An antibody Fv against a helix-turn-helix domain-containing protein

What is being bound, and by what? The target is a helix-turn-helix domain-containing protein, from a family whose members commonly bind DNA. The binder is an antibody Fv, one heavy and one light variable domain, each numbered sequentially from its first residue. All structures here are modelled, and binding is judged in silico from a model's own score of the interface; nothing is measured.

Target sequence: MSEETEVLTVEGLAKLLGRTEASIREGIRRGVPWLPKSFKMGNRHCWLKEDVRLFLREYRDGAHRTSKPGRKRHPVPTLRRA

Starting design, heavy then light: VH: QVQLQQSGPELVRPGASVKMSCKASGYTSNSGLYHWVKQRPGQALEWIGMIAIYTGRATLNQKFRGKATLNVDKSSNTAYMQLSSLTSEDSAVYYCARQDSSVFYWGQGTTLTVSS VL: DIQMTQSPASLSASVGETVTITCRASENINDKLTWYQQKQGKSPQLLVYNADNLAEGVPSRFSGSGSGTQFSLKINSLQPEDFGGYFCQHYYYKPLTFGGGTKLEVK

Co-folded model of the target and the binder:
């Protein structure tokens, strides 16, 4: 029986968030606030799936927003259902 | 269920600093937000700011910039708030509250008295 | 900042009466409104979350309603333990703000 991987690549995170791989790679380059910090395995960006979930719960509750949405700040990530 | 225990009452002189704590116990996740709130007698509650447990990121109400500093220690499930340059206007009850989605769990409050 | 206007500030009522407390938000907050009871010298106690969801252990005589900018807390058939303070809070965006409170006193 296969299980979901504990480690996500850019492809895995893109699927989880409902974004393109290009969007994830650009988010890494720009340091966007909606993207959890990656770690490197070799030259590849990786994330632990549980860490992504912890980050996203805080993002959902407004950890990175401090003003009313009268100005576009950053898109809200789409969390994939388990 | 989450239970929050705040540090005991403080009596301090003007110009001093004070550090309050808010310890969570019971079932807690490794993520969530701690909020700090000020209540002076007969007045509405006033939001000081928040700190995220997992990311460690703090956000302050502009009114408390330079007055309050927020920290969290994940290993002990404890949030801290330091208030500096105390004046009589800082005399109040201070609450911590832990947010998980739409629900806030409140501590019992810490009374701060700044006596000239 | 979103301003929360709560009314009335003070209310006298008898046991057995029904009372309604209101909060108006200065802009749309969807259903991101919470009602609390606060007895003198005590921390806030959750009554209603997301505008109309009764919190665990809260008697069914309490109810919340509303969305957008207009919200109400209704207490049917007041009991002696219901006298005290009540306030609303929004958590739509930062800063969080609170209603000015309602002091519910026995007549």
């Amino acid at each position: 029986m296969s299980e979901e991987t504990e480690v996500l690549t850019v492809e895995g995170l893109a699927k989880l968030l409902g974004r393109t791989e290009a969007s994830i790679r650009e988010g890494i380059r720009r340091g966007v606030p909606w993207l959890p910090k990656s770690f490197k395995m070799g030259n590849r960006h990786c994330w632990l799936k549980e860490d992504v979930r912890l980050f996203l719960r805080e993002y959902r509750d407004g950890a990175h927003r401090t003003s009313k949405p009268g100005r576009k700040r950053h898109p809200v990530p789409t969390l994939r259902r388990a | 269920q989450v239970q929050l225990q705040q540090s005991g009452p403080e009596l301090v002189r003007p110009g001093a600093s004070v550090k309050m704590s808010c310890k969570a116990s019971g079932y807690t996740s490794n993520s969530g937000l701690y909020h700090w709130v000020k209540q002076r007698p007969g007045q509405a509650l006033e939001w000081i700011g928040m700190i995220a447990i997992y990311t460690g990121r703090a956000t302050l109400n502009q009114k408390f910039r330079g007055k309050a500093t927020l920290n969290v220690d994940k290993s002990s499930n404890t949030a801290y708030m330091q208030l500096s340059s105390l004046t009589s206007e800082d005399s109040a009850v201070y609450y911590c509250a832990r947010q998980d989605s739409s629900v806030f769990y409140w501590g019992q409050g810490t009374t701060l008295t700044v006596s000239s | 900042d979103i301003q929360m206007t709560q009314s009335p500030a003070s209310l006298s009522a008898s046991v057995g009466e029904t009372v309604t407390i209101t909060c108006r938000a200065s802009e749309n907050i969807n259903d991101k409104l919470t009602w609390y009871q606060q007895k003198q010298g005590k921390s806030p106690q959750l009554l209603v979350y997301n505008a109309d969801n009764l919190a665990e252990g809260v008697p069914s005589r309490f109810s919340g309603s509303g969305s957008g900018t207009q919200f109400s807390l209704k207490i049917n058939s007041l009991q002696p333990e219901d006298f005290g303070g009540y306030f609303c809070q929004h958590y739509y965006y930062k800063p969080l703000t609170f209603g000015g409170g309602t002091k519910l006193e026995v007549k």

How does the starting design sit? In the computed pose it covers the end of a target helix, from D51 to D61, and the loop that follows, from G62 to P69. The heavy chain does most of the work. Its Y54 lies against target D51, L54 and F55, while N30 and S31 rest on L54. Target E58 is a hub: the backbones of heavy G32, I53, Y54 and T55 all hydrogen-bond to it. Heavy D100 forms a salt bridge with target R60, and heavy R57 reaches target H64. The light chain adds Y93, against target K68 and P69, and K94, near D61 and T66.

1. May I ask you to tell me whether the heavy Y54->S/light Y93->L variant binds the target less or more avidly than the starting design, which is the first working design? Heavy Y54 covers target D51, L54 and F55, and its backbone bonds to E58; light Y93 rests on K68 and P69. Less avidly, by prediction. The model finds no placement it trusts, so the new contacts cannot be read. A likely reason is that serine is too small and polar to replace a ring over L54 and F55, though the light-chain change may share the blame.

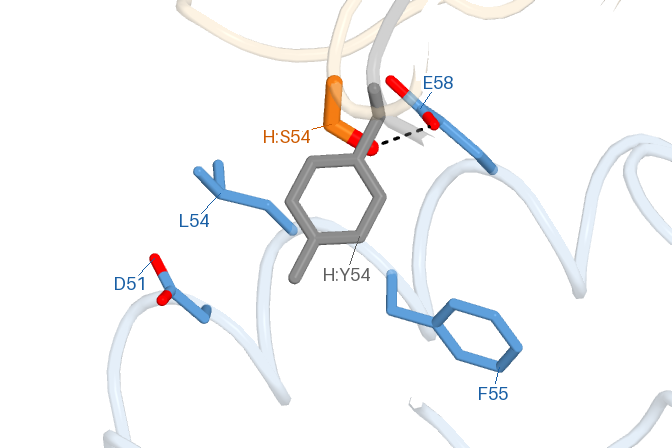
Heavy Y54->S with target D51, L54, F55 and E58; the old side chain is gray, the new one orange and the target's residues blue. Only one of the repeated predictions is pictured each time, with dashes for its possible hydrogen bonds; the text counts only contacts that most of the models share.

2. Does heavy Y54->F/light K94->H confer improved recognition of the target? Heavy Y54 has the contacts just described, and light K94 hydrogen-bonds to the backbone of target D61 and packs on T66. Yes, predicted recognition improves, and this variant becomes the working design. Heavy F54 keeps every contact of the tyrosine. Light H94 moves to target R65, bonding to its backbone, and pairs backbone to backbone with S67, while heavy R57 loses its hydrogen bond to H64. Phenylalanine probably suits the greasy L54 and F55 at least as well as tyrosine, but the two substitutions are not separated.

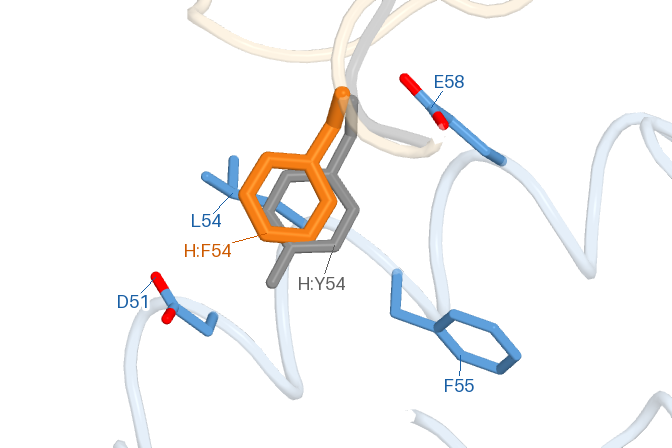
Heavy Y54->F beside target D51, L54, F55 and E58.

3. Determine whether binding rises after heavy S29->I/heavy S31->T/heavy R57->K. Heavy S29 only grazes target R57, S31 touches L54 and E58, and heavy R57 packs on A63 and H64. No, it is expected to stay about flat, and the working design stands. Heavy T31 gains hydrogen bonds to E58 and to the backbone of L54, but I29 finds no lasting partner and K57 keeps only H64. The gains at 31 may simply be offset by the losses elsewhere.

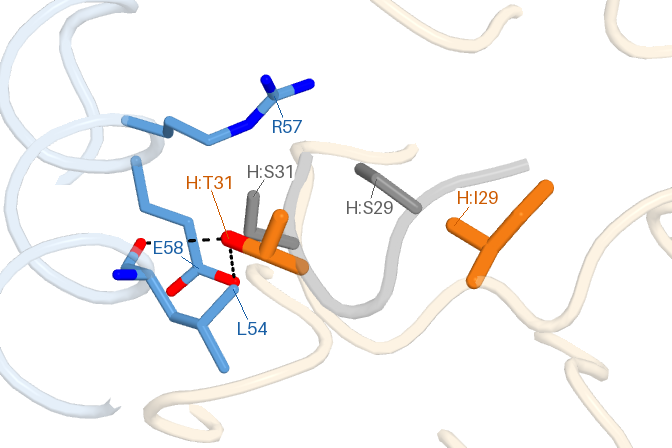
Heavy S31->T and S29->I near target L54, R57 and E58.

4. May I ask whether the heavy L33->Y/light H94->S variant binds more or less avidly than the working design? Heavy L33 nestles against target E58, D61 and A63; light H94 holds R65 and pairs with S67. Far less avidly, the model predicts, and the variant is dropped. No reliable pose emerges, so no contacts can be compared. Tyrosine is bulkier and more polar than the leucine it replaces, which may not fit so close a spot, but the loss of the histidine could also contribute.

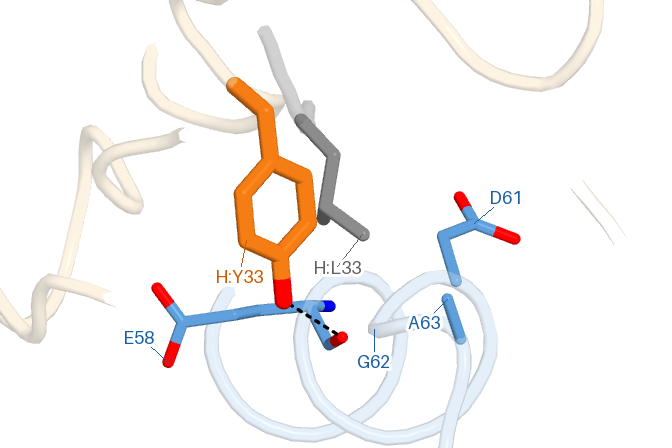
Heavy L33->Y with target E58, D61, G62 and A63.

5. Does heavy A52->E/heavy I53->L confer improved recognition? Heavy A52 packs on target E58, and the backbone of I53 hydrogen-bonds to that same glutamate. No; predicted recognition worsens sharply, and the working design is kept. The model again cannot place the variant with confidence. The plainest suspicion is charge: a glutamate at 52 would face target E58, and like charges repel.

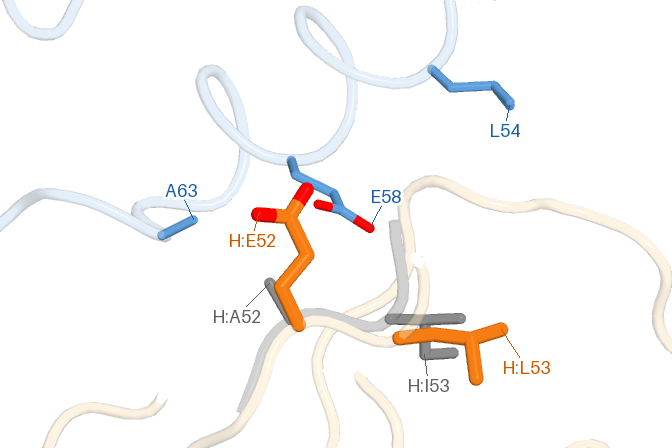
Heavy A52->E and I53->L, laid onto the earlier design's pose, with target L54, E58 and A63.

6. Determine whether binding rises after heavy S31->W/heavy F54->M. Heavy S31 is a small residue touching target L54 and E58, and F54 lies on D51, L54 and F55. No, it is predicted to fall steeply, so neither substitution is carried forward. The pose is too uncertain to interpret. Tryptophan is much larger than serine and may not fit, while methionine is greasy but lacks an aromatic ring; the pair does not show which matters more.

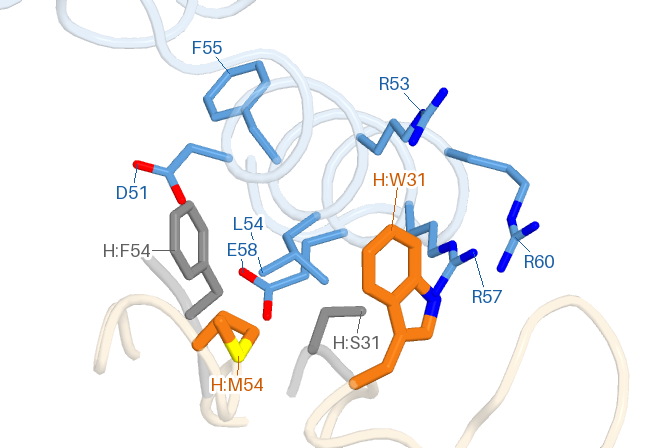
Heavy S31->W and F54->M, laid onto the earlier design's pose, with target D51, R53, L54, F55, R57, E58 and R60.

7. May I ask whether the heavy S29->Y/heavy A58->Y variant binds more or less avidly than the working design? Heavy S29 scarcely meets target R57, and A58 has no steady contact at all. More avidly, by prediction, and the variant becomes the working design. Heavy Y29 now packs on target R57, Y58 still touches nothing steadily, and light Y92 gains K68. An aromatic ring can lie well against an arginine side chain, which may account for some of the gain; the contacts show no role for Y58 at this stage.

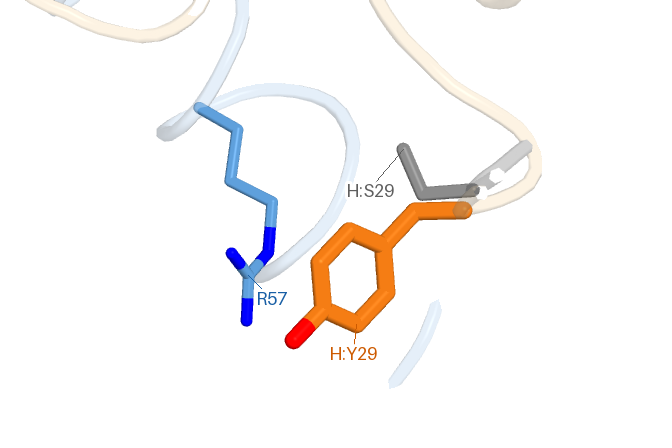
Heavy S29->Y beside target R57.

8. Does heavy T55->R/light Y92->Q/light Y93->Q confer improved recognition? Heavy T55 packs on target F55 and hydrogen-bonds to E58 through both backbone and side chain. Light Y92 rests on K68 and P69, and light Y93 on R65, S67, K68 and P69. No, recognition is predicted to worsen greatly, and the working design remains. The pose shifts. Heavy R55 reaches H64 but gives up its side-chain bond to E58, heavy R57 loses A63 and H64, and both glutamines merely skim R65. Two heavy-chain arginines may be competing for one patch, though three substitutions came together.

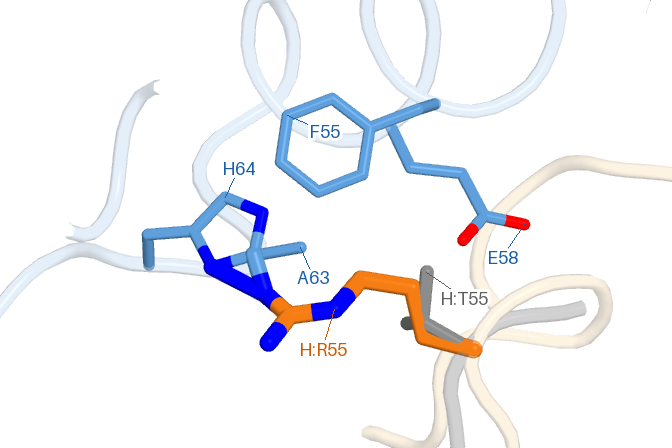
Heavy T55->R with target F55, E58, A63 and H64, the old binder laid onto the new pose.

9. Determine whether binding rises after heavy S31->K/heavy D100->N/light Y93->V. Heavy S31 touches target L54 and E58, D100 forms a salt bridge with R60 while sitting close to the like-charged D61, and light Y93 spans R65 to P69. No, it is expected to fall, and the working design stays. Heavy K31 keeps only L54, N100 just brushes R60 and D61, and light V93 holds T66 and S67. The backbone bonds from heavy G32 and I53 to E58 also vanish. Asparagine carries no charge to pair with R60, a probable part of the loss.

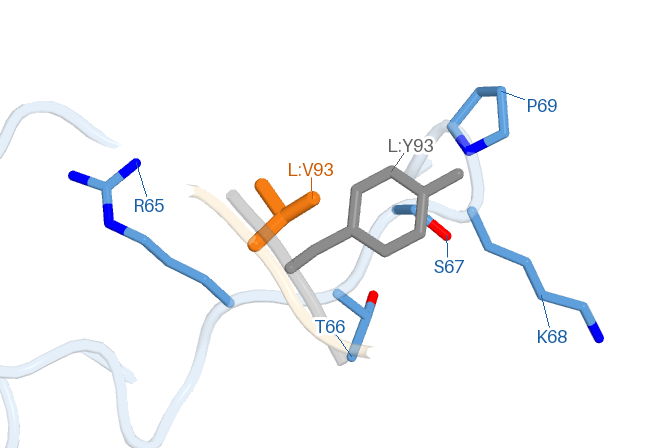
Light Y93->V with target R65, T66, S67, K68 and P69.

10. May I ask whether the heavy N30->T/heavy Q99->R/light H94->K variant binds more or less avidly? Heavy N30 packs on target L54, Q99 packs on D61 and bonds to its backbone, and light H94 holds R65. About equally avidly, the model predicts, so the working design is unchanged. Heavy T30 hardly reaches L54, R99 repeats the contacts of Q99, and light K94 bonds to the backbones of G62 and R65. Lysine and histidine can both offer a polar side chain to this loop, which may be why the exchange costs little.

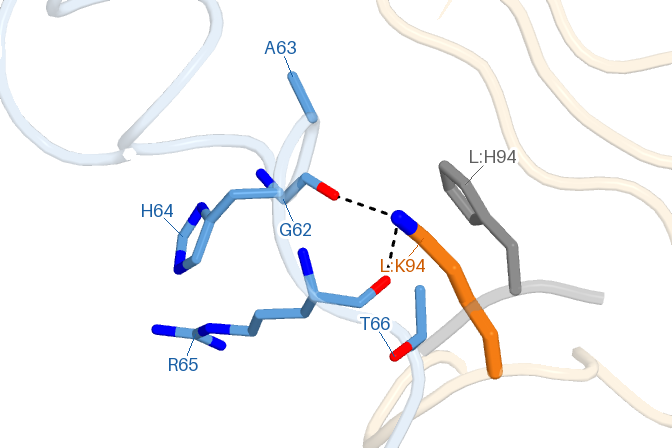
Light H94->K with target G62, A63, H64, R65 and T66.

11. Does heavy Y29->D/heavy I53->L/light Y91->R confer improved recognition? Heavy Y29 packs on target R57, the backbone of I53 bonds to E58, and light Y91 merely grazes R65. No; predicted recognition is essentially unaffected, and nothing is carried forward. Heavy D29 forms a salt bridge with target R57, L53 keeps the backbone bond, and R91 is as marginal as the tyrosine. Opposite charge may serve at 29 about as well as a ring. Since I53->L is tolerated here, suspicion over the fifth variant leans towards A52->E.

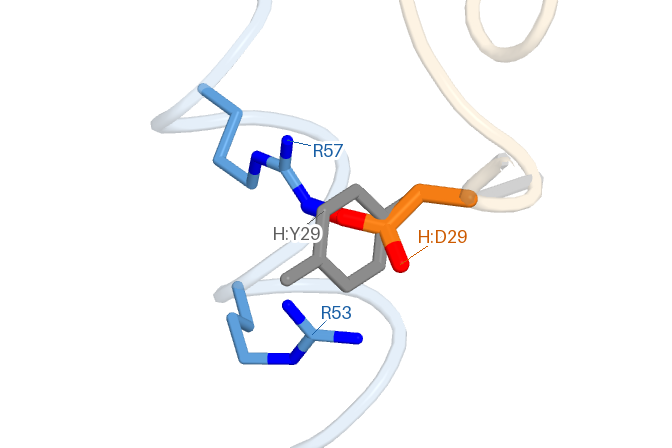
Heavy Y29->D with target R53 and R57.

12. Determine whether binding rises after heavy R57->K/light H94->Y. Heavy R57 packs on target A63 and H64 and bonds to the backbone of A63; light H94 packs on R65 and bonds to its backbone. No, it is predicted to stay about level, and the working design is retained. Heavy K57 keeps the packing but loses the hydrogen bond, while light Y94 packs on G62 and R65 and bonds to the backbone of G62. Lysine preserves the positive charge and much of the length, which may explain the tolerance.

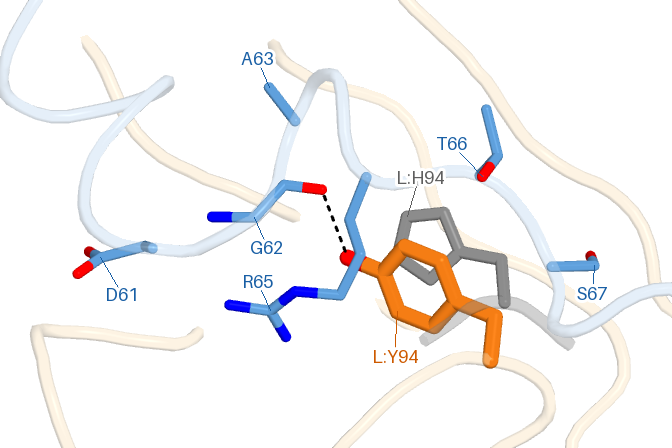
Light H94->Y with target D61, G62, A63, R65, T66 and S67.

13. May I ask whether the light Y91->F/light Y92->F variant binds more or less avidly than the working design? Light Y91 only skims target R65, and Y92 packs on K68 and P69. About equally avidly, by prediction, so the tyrosines stay. F91 has no steady contact, and F92 exchanges its packing for a backbone hydrogen bond to R65. Each substitution keeps the ring and removes only a hydroxyl, a mild change that fits the flat result.

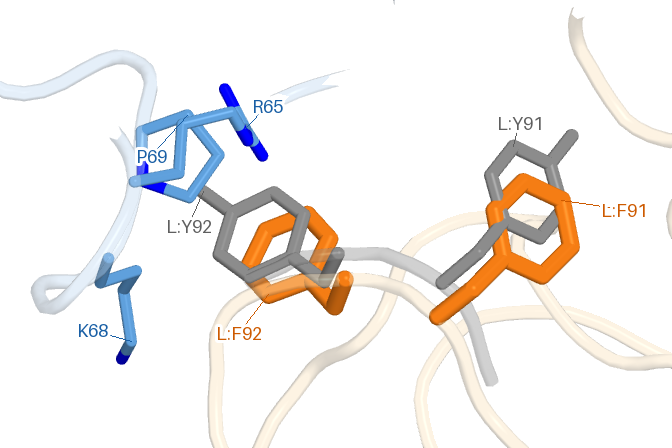
Light Y92->F and Y91->F with target R65, K68 and P69.

14. Does heavy S101->N/light A51->T/light Y93->R confer improved recognition? The backbone of heavy S101 bonds to target D61, light A51 touches nothing, and light Y93 packs on R65, S67, K68 and P69. Yes, predicted recognition improves, and this becomes the working design. The pose shifts. Heavy N101 keeps the backbone bond and adds packing on R60; light T51 and R93 have no steady contact. Heavy R57 now bonds to the backbones of P33 and H64 and packs on F55. These new contacts may outweigh the loss of those at light 93, but no single substitution can be credited.

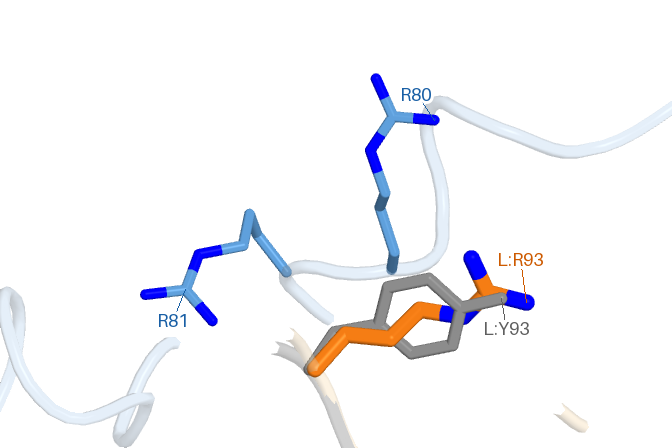
Light Y93->R with target R80 and R81, the old binder laid onto the new pose.

15. Determine whether binding rises after heavy L33->H/heavy F54->A/heavy Y58->T. Heavy L33 packs on target E58 and D61, and F54 on D51, L54 and F55. In the shifted pose Y58 does have partners: it packs on T66 and S67 and pairs with S67 backbone to backbone. No, it is predicted to fall steeply, and the working design stands. The model has no dependable pose to offer. Alanine is too small to replace the ring at 54, a likely contributor, but three contact residues changed at once.

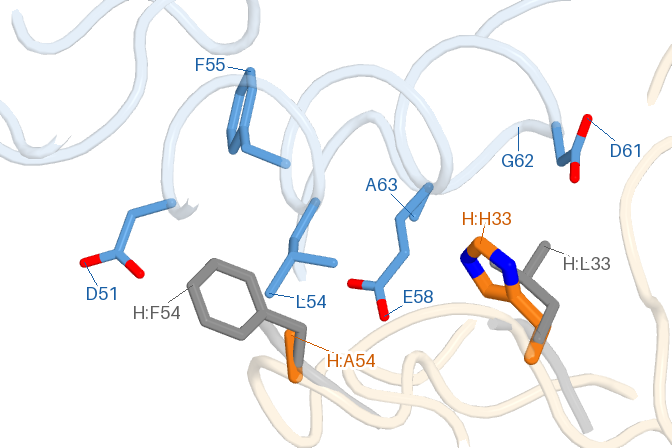
Heavy L33->H and F54->A, laid onto the earlier design's pose, with target D51, L54, F55, E58, D61, G62 and A63.

Which design is best overall? It is the variant from the fourteenth question, predicted to bind far better than the starting design. It carries heavy S29->Y, Y54->F, A58->Y and S101->N, with light A51->T, Y93->R and K94->H.

Final design, heavy then light: VH: QVQLQQSGPELVRPGASVKMSCKASGYTYNSGLYHWVKQRPGQALEWIGMIAIFTGRYTLNQKFRGKATLNVDKSSNTAYMQLSSLTSEDSAVYYCARQDNSVFYWGQGTTLTVSS VL: DIQMTQSPASLSASVGETVTITCRASENINDKLTWYQQKQGKSPQLLVYNTDNLAEGVPSRFSGSGSGTQFSLKINSLQPEDFGGYFCQHYYRHPLTFGGGTKLEVK

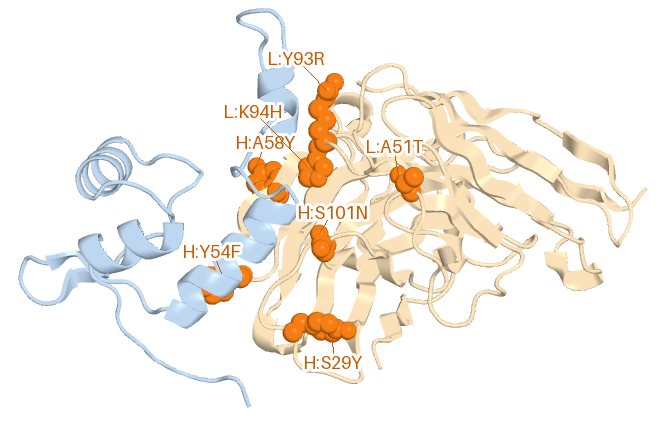
The whole final complex, target pale blue and binder pale orange, with the side chains that differ from the start as orange spheres.

What does this target want from a binder? The predictions favor an aromatic ring at heavy 54, over target L54 and F55: tyrosine and phenylalanine both serve, while serine, methionine and alanine each appear in losing variants. They favor leucine at heavy 33, where tyrosine and histidine both accompany steep losses. Around target E58, they favor small residues at heavy 31 and 52 and threonine at 55, with backbones free to bond to the glutamate; an added acid at 52 is best avoided, as probably are tryptophan or lysine at 31 and arginine at 55. An acid at heavy 100 suits target R60, and a long, positive side chain at heavy 57 suits the loop after the helix.

Where is there freedom? Heavy 29 accepts several side chains, with tyrosine or aspartate able to meet target R57. Light 94 accepts lysine, histidine or tyrosine. Light 93 stays unsettled: leucine, glutamine and valine sit in losing variants and arginine in a winning one, always in company. Testing such substitutions singly would show which of them matter.